Nanobody swaps against a Mut7-C domain protein

The target is a ubiquitin Mut7-C domain-containing protein from Desulfobacterales, possibly just one domain of it: MTAMALQLTVKLYGTLDKWVPGYQHESGCVVHLQASSTVADLIGQLGIPPRSVGIVSVNGRMARKADLLPDRAVVKVFHPIFGG

The starting nanobody, numbered sequentially along its chain like the target: QVQLVESGGGLVQAGASLRLSCAASGSISSGDINIMGWYRQAPGKQRELVAAIRIGGDGTNYADSVKGRFTISRDRAKNMVYLQMNSLKPEDTAVYYCNFLGFSRGELYESWGQGTQVTVSS

Structure prediction before any mutation:
Amino acid sequence: MTAMALQLTVKLYGTLDKWVPGYQHESGCVVHLQASSTVADLIGQLGIPPRSVGIVSVNGRMARKADLLPDRAVVKVFHPIFGG
Amino acid sequence: QVQLVESGGGLVQAGASLRLSCAASGSISSGDINIMGWYRQAPGKQRELVAAIRIGGDGTNYADSVKGRFTISRDRAKNMVYLQMNSLKPEDTAVYYCNFLGFSRGELYESWGQGTQVTVSS
Repeated sequence: MTAMALQLTVKLYGTLDKWVPGYQHESGCVVHLQASSTVADLIGQLGIPPRSVGIVSVNGRMARKADLLPDRAVVKVFHPIFGG
Repeated sequence: QVQLVESGGGLVQAGASLRLSCAASGSISSGDINIMGWYRQAPGKQRELVAAIRIGGDGTNYADSVKGRFTISRDRAKNMVYLQMNSLKPEDTAVYYCNFLGFSRGELYESWGQGTQVTVSS
């Protein structure tokens, strides 16, 4: 157990699941990042091209790509047709 | 809260067409981002996006497996979204769910319909 890791639950909307092998819509996917990681770091870890990302929601609120992620956040990532 | 009712499913032969309809009712915020779409779930598989359309603007998004065969459209006057499914294949057999996704005041809402069965026989 390390105090430096974040555990995030990520849900993808639009055709973004095509970038994330094994993604399951019902549960999303669990991602681990280092402490002080941003929304952009998460997107990079997932392997989603930045151009394929529109809106990002963190714990139900819209977030910017530079925003830090809280531990155990639920992050929803949307295709650009959803705006952004 | 948005309520969704699907219709138009059925049993058809491979190569046939079907048109699914989804009626949206309830509280829909004007001026915010609102997306409707269709997901499907085959037995033993995970629910997957089929097509999505932006309400109050332009934009559609299709799964690669249905591009060229399925067309999502809407009727703004009736808050209706349609999925025209042409050249159906047995692989398209699934329960099809209508989905509504909206943003209002930075908050996300999501609603699902009950589903309509589409079965494509070989």

All the structures and binding effects here come from computer prediction, and none from laboratory measurement.

1. Suppose we introduce p.Leu101Ile/p.Leu108Glu into the binder's CDR3: what happens to binding? It is predicted to increase. Ile101 still leans on target Phe78 but trades Phe82 for Tyr13. Leu108 lay against target Lys76 and Phe78, whereas Glu108 forms a salt bridge with Lys76 and hydrogen bonds with Ser57 and the Gly60 backbone. Binder Glu110 also engages target Tyr13 and Lys76. Either swap could be responsible, and both enter the running best.

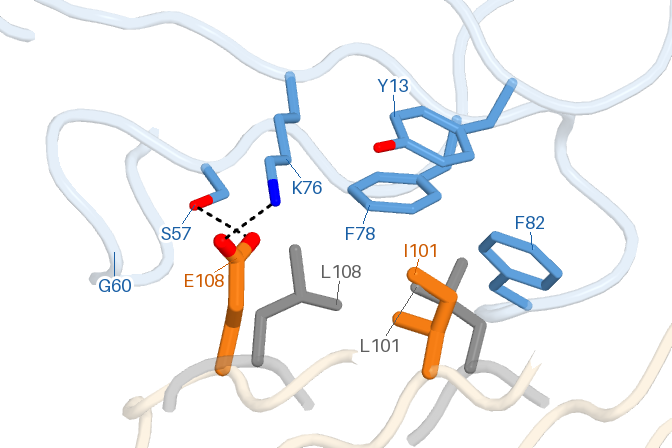
The p.Leu101Ile/p.Leu108Glu swaps near target Tyr13, Lys76 and Phe78, with old side chains gray, new ones orange and target residues blue. Throughout, dashed lines are the polar contacts of just the one model drawn; the description keeps to bonds found in a majority of the models.

2. Relative to the running best, is p.Gly106Met/p.Glu108Tyr a tighter or a looser binder? Looser, the prediction says. In CDR3, Met106 keeps glycine's backbone hydrogen bond with target Met62. Tyr108 hydrogen-bonds to target Lys76 but gives up the salt bridge and the bonds to Ser57 and Gly60. Binder Glu107 also loses its salt bridge with target Arg61, which suggests a disturbed loop.

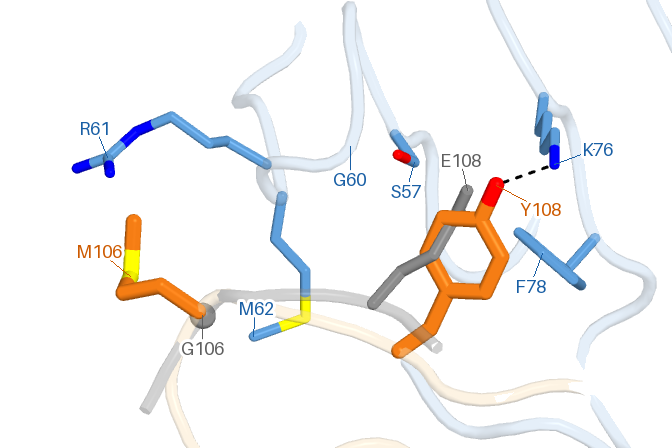
The p.Gly106Met/p.Glu108Tyr swaps beside target Gly60, Met62 and Lys76.

3. Is binding worse or better with p.Arg54Lys/p.Gly59Ser? Far worse, as modelled. Both positions lie in CDR2, where Arg54 only grazed target Ile81, Phe82 and Gly83, and Gly59 only grazed Ile81. This candidate cannot be placed reliably on the target, and such faint contacts do not explain why.

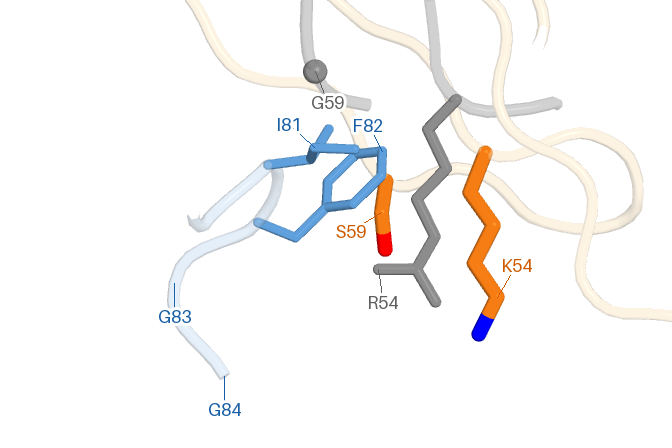
The p.Arg54Lys/p.Gly59Ser swaps near target Ile81, Phe82 and Gly83.

4. Is p.Ile33Leu/p.Asn61His a stronger binder than the running best? No, it is predicted to be weaker. In CDR1, Leu33 keeps isoleucine's contact with target Ile55 and adds Phe82 and Gly83. In CDR2, Asn61 rested on target His79 and Ile81; His61 leaves His79 and hydrogen-bonds to Thr15, which binder Leu49 stops touching. New contacts evidently need not add up to a better fit.

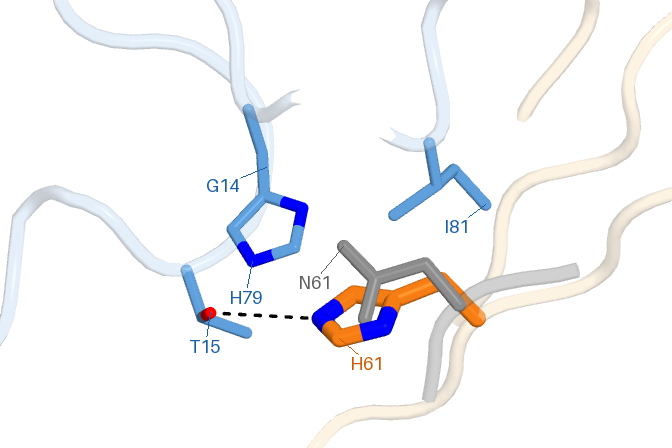
The p.Asn61His swap among target Thr15, His79 and Ile81.

5. Should we prioritize p.Gly106Arg/p.Glu110Asp when choosing binders to make? No, predicted binding falls sharply, and no dependable binding position emerges. In CDR3, Gly106 had a backbone bond with target Met62, and Glu110 held target Tyr13 and Lys76. Aspartate keeps the charge but may be too short to reach both, although the bulky, positive Arg106 could equally be at fault.

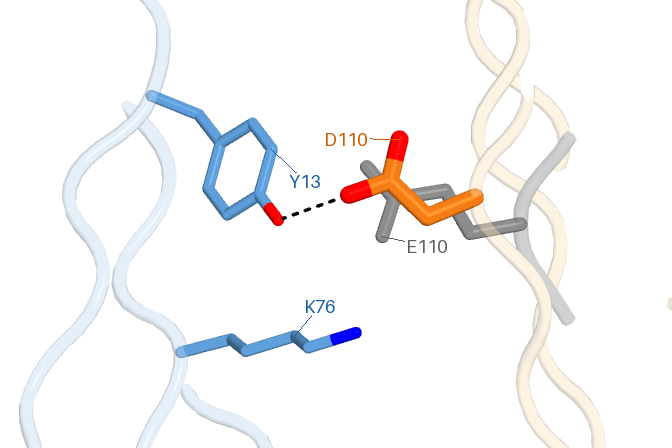
The p.Glu110Asp swap beside target Tyr13 and Lys76.

6. Would p.Phe103Tyr/p.Gly106Arg outcompete the running best for the target? No, it is expected to lose. In CDR3, Tyr103 covers the same target residues as phenylalanine: Ile55, Ser57, Met62 and Phe78. Arg106 preserves the backbone bond with Met62 but brings its positive charge close to target Arg64. That repulsion may be the cost, as may a hydroxyl on a largely oily surface.

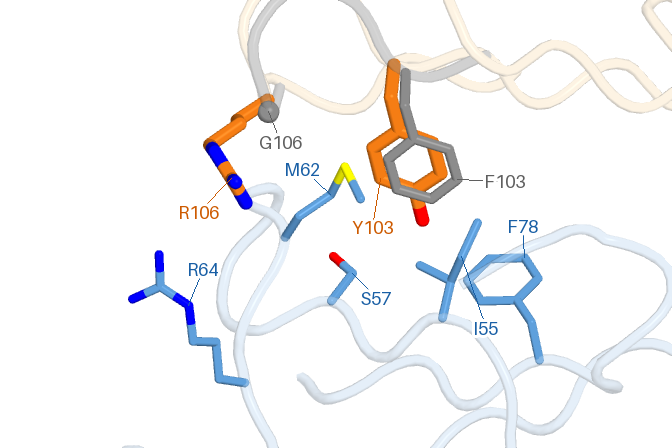
The p.Phe103Tyr/p.Gly106Arg swaps near target Ile55, Met62, Arg64 and Phe78.

7. What happens to binding if we introduce p.Asn61His/p.Phe103Gly? It drops steeply in the prediction, which finds no convincing complex. Glycine removes the ring that covered target Ile55, Met62 and Phe78, and it makes CDR3 more flexible. That is a plausible cause, but histidine also replaces the asparagine beside target His79 and Ile81, so the blame cannot be divided.

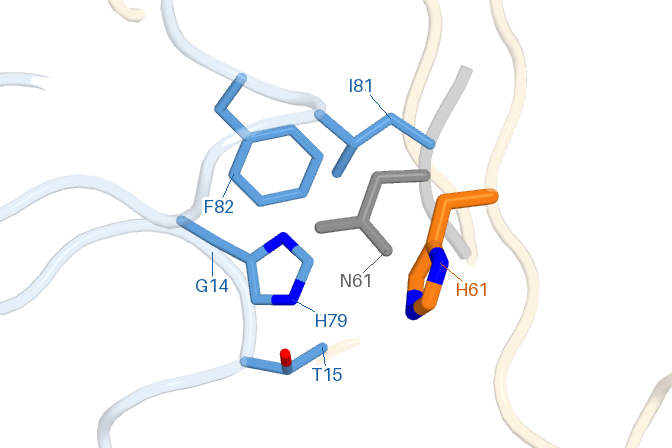
The p.Asn61His swap near target Gly14, Thr15, His79 and Ile81.

8. Does p.Gly59Ala/p.Glu108Ser bind more tightly or more loosely than the running best? Much more loosely by prediction, with its placement left uncertain. Serine is probably too small to replace Glu108 against target Ser57, Gly60 and Lys76. Alanine adds just a methyl group where Gly59 skimmed target Ile81, though that might alter the shape of CDR2.

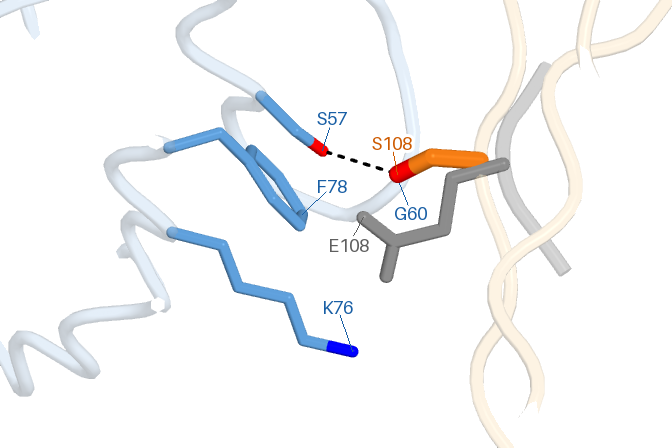
The p.Glu108Ser swap facing target Ser57, Gly60, Lys76 and Phe78.

9. Is binding worse or better with p.Asn61His/p.Glu110Tyr? The computed answer is worse. His61 retains target Ile81 but loses His79. Tyr110 exchanges glutamate's salt bridge with target Lys76 for a hydrogen bond and lets go of Tyr13. Binder Ile101 loses target Tyr13 too, and framework Arg47 loses its salt bridge with target Glu26, so the damage seems to spread beyond the swaps.

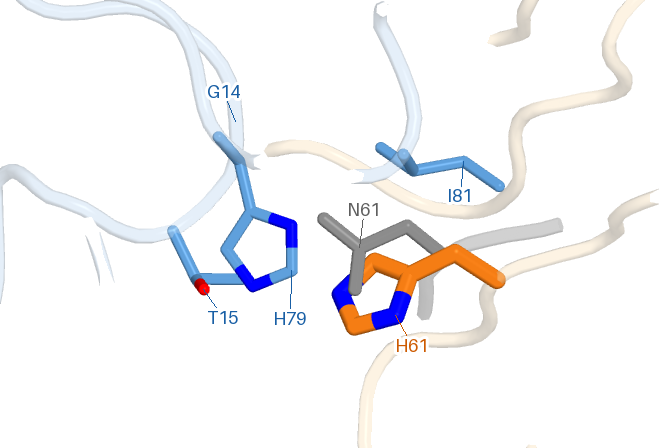
The p.Asn61His swap beside target Thr15, His79 and Ile81.

10. Is p.Arg54Lys alone a stronger binder than the running best? No, the two are predicted to be about equivalent, and arginine stays. Lysine keeps the positive charge and brushes target Ile81, where arginine also brushed Phe82 and Gly83. Little was at stake in those contacts. The large loss in candidate 3 therefore points to Ser59, or to the combination.

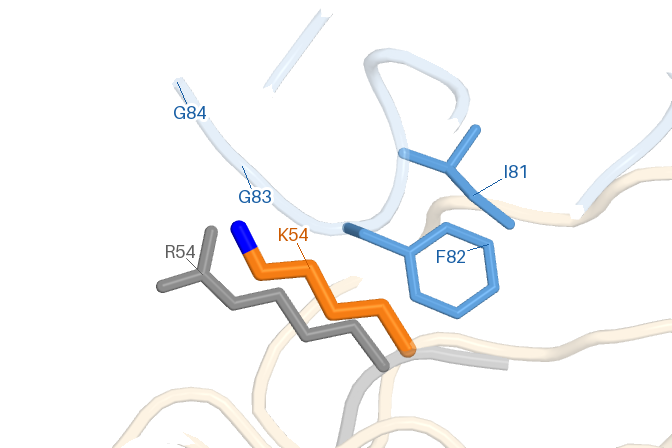
The p.Arg54Lys swap near target Ile81, Phe82 and Gly83.

11. Should we prioritize p.Glu108Tyr on its own? No, modelled binding falls. Tyrosine lies against target Lys76 and Phe78 but makes none of glutamate's polar contacts, including the backbone bond with Gly60. As in candidate 2, binder Glu107 loses its bridge to target Arg61, and binder Glu110 its hydrogen bond to target Tyr13. The ring is probably too bulky to let CDR3 settle.

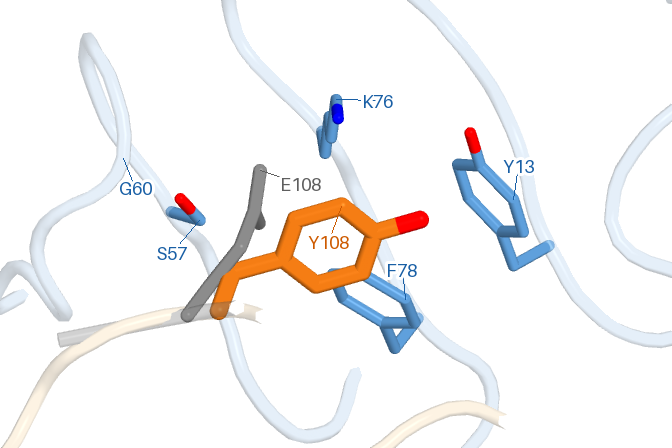
The p.Glu108Tyr swap among target Tyr13, Gly60, Lys76 and Phe78.

12. Would p.Gly59Trp/p.Phe103Tyr outcompete the running best? No, it is expected to lose heavily, and the model offers no trustworthy arrangement of the pair. Tyr103 could still occupy phenylalanine's patch around target Ile55, Met62 and Phe78 in candidate 6. Suspicion thus leans toward the large tryptophan replacing a glycine that hardly met target Ile81, though neither swap is isolated.

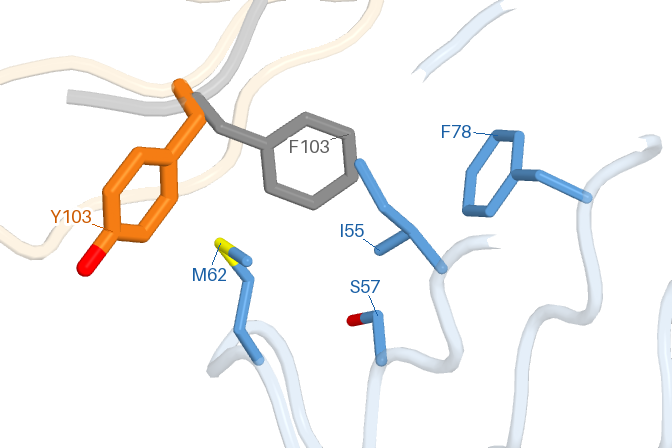
The p.Phe103Tyr swap, overlaid on the running best's pose, near target Ile55, Met62 and Phe78.

13. Suppose we introduce p.Ile35Val/p.Asn61Leu: what happens to binding? It is predicted to increase greatly. In CDR1, the smaller Val35 keeps isoleucine's contact with target Phe82. Leu61 retains target His79 and Ile81 and extends to Gly14 and Thr15, while binder Arg54 gains a hydrogen bond to the Ile81 backbone. A flexible, nonpolar side chain plausibly fills this space better than asparagine, but the credit belongs to the pair, and both join the running best.

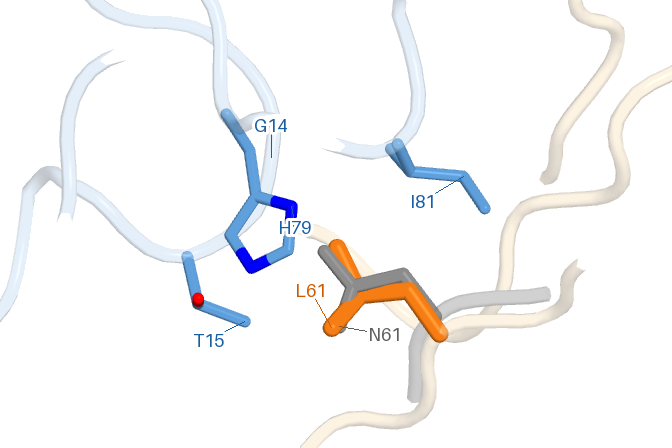
The p.Asn61Leu swap among target Gly14, Thr15, His79 and Ile81.

14. Relative to the running best, is p.Gly59Phe/p.Glu108Tyr tighter or looser? Far looser, according to the prediction. Phe59, like glycine, scarcely reaches target Ile81. Tyr108 hydrogen-bonds to target Lys76 but again forfeits Ser57 and Gly60. Binder Gly106 and Glu107 lose their links to target Met62 and Arg61, and framework Tyr39 loses its bond to target Gly14. This fits tyrosine unseating CDR3, though Phe59 may contribute.

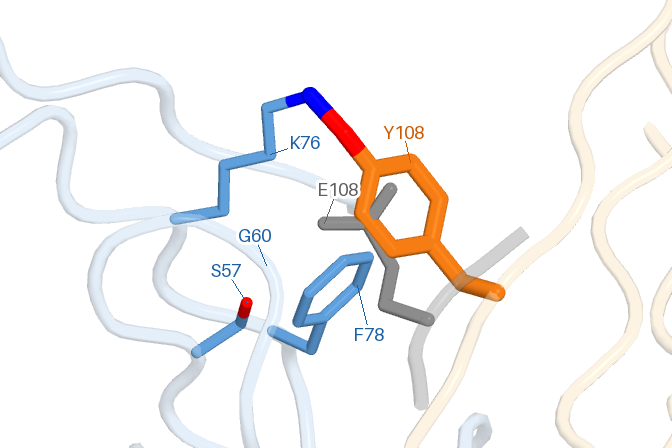
The p.Glu108Tyr swap beside target Ser57, Gly60, Lys76 and Phe78.

15. Is binding worse or better with p.Val35Arg? Much worse, as computed. Valine sat against target Phe82, while arginine leaves that ring and makes only a glancing contact with Ile55. Binder Ile101 also loses target Phe82, and binder Arg54 loses its hold on target Ile81. A long, charged side chain seems to disrupt a hydrophobic cluster that accommodates valine or isoleucine.

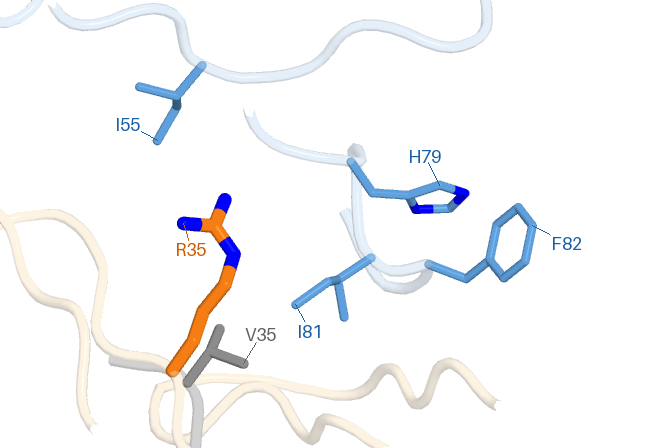
The p.Val35Arg swap near target Ile55, Ile81 and Phe82.

16. Is p.Glu108Leu a stronger binder than the running best? Yes, it is predicted to be stronger, and the swap is kept. Leucine, the starting residue here, surrenders the salt bridge with target Lys76 and the hydrogen bond to Ser57. It keeps the backbone bond with Gly60 and still nestles against Lys76 and Phe78, while framework Gln46 gains a hydrogen bond to target Asp17. Fit apparently matters more than charge, perhaps because binder Glu110 already pairs with Lys76. Ile101 may then explain the gain in candidate 1, though the background has since changed.

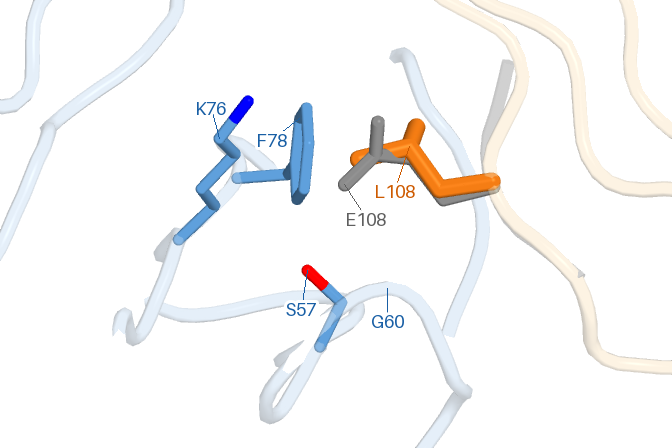
The p.Glu108Leu swap facing target Ser57, Gly60, Lys76 and Phe78.

17. Should we prioritize p.Asp58Gly/p.Gly59Tyr? There is no particular reason to: predicted binding is about unchanged, and the running best stands. Binder position 58 makes no lasting contact either way, and Tyr59 only skims target Ile81, as glycine did. So position 59 can accept a large residue in this setting. The new neighbouring glycine may restore flexibility to CDR2, but the contacts cannot tell us.

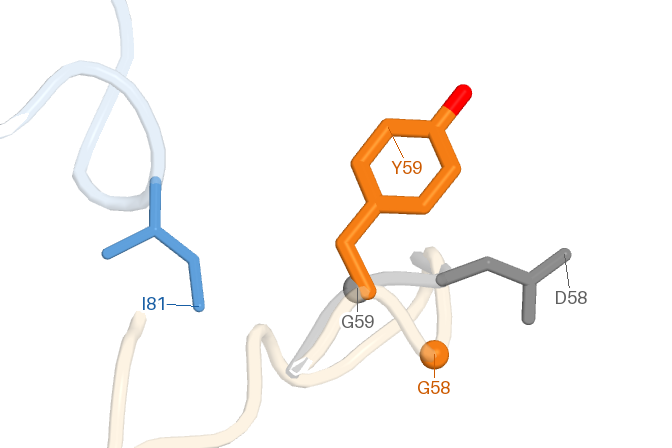
The p.Asp58Gly/p.Gly59Tyr swaps near target Ile81.

The best design overall is candidate 16, which differs from the start by p.Ile35Val/p.Asn61Leu/p.Leu101Ile and is predicted to bind far better, with a confidently modelled interface: QVQLVESGGGLVQAGASLRLSCAASGSISSGDINVMGWYRQAPGKQRELVAAIRIGGDGTLYADSVKGRFTISRDRAKNMVYLQMNSLKPEDTAVYYCNFIGFSRGELYESWGQGTQVTVSS

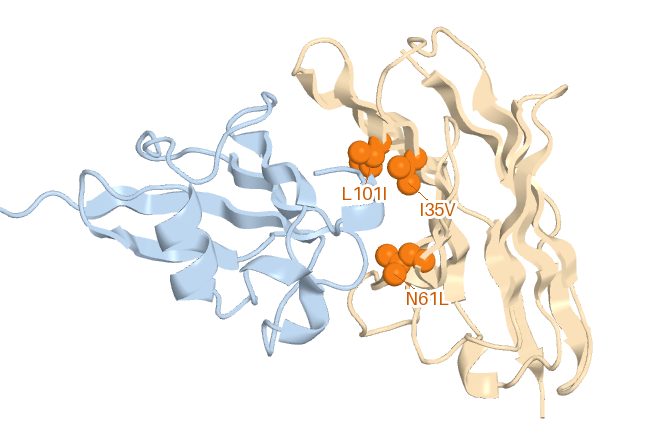
The final complex, with the target pale blue, the binder pale orange and the side chains that differ from the start as orange spheres.

What does this target want from a binder? The predictions favor well-fitted hydrophobic side chains: Val35 against target Phe82, Leu61 between target Gly14, Thr15, His79 and Ile81, and Ile101, Phe103 and Leu108 around target Phe78. Polar contacts surround them. Binder Glu107 pairs with target Arg61, and binder Glu110 with target Lys76 and Tyr13. The backbones of binder Gly106 and Leu108 bond with target Met62 and Gly60, binder Arg54 holds the backbone of target Pro80 and Ile81, and framework Tyr39 and Gln46 reach target Gly14 and Asp17.

The clearest things to avoid in the binder are arginine at 35 and tyrosine at 108, each unfavorable on its own. Histidine at 61, serine at 108 and replacements of Phe103, Gly106 or Glu110 appear only in losing pairs, so the case against them is less direct. Changing Gly59 accompanies large predicted losses except alongside Gly58, and never a gain. Overall, the predictions favor nonpolar residues of the right size that leave the surrounding backbone bonds and salt bridges intact.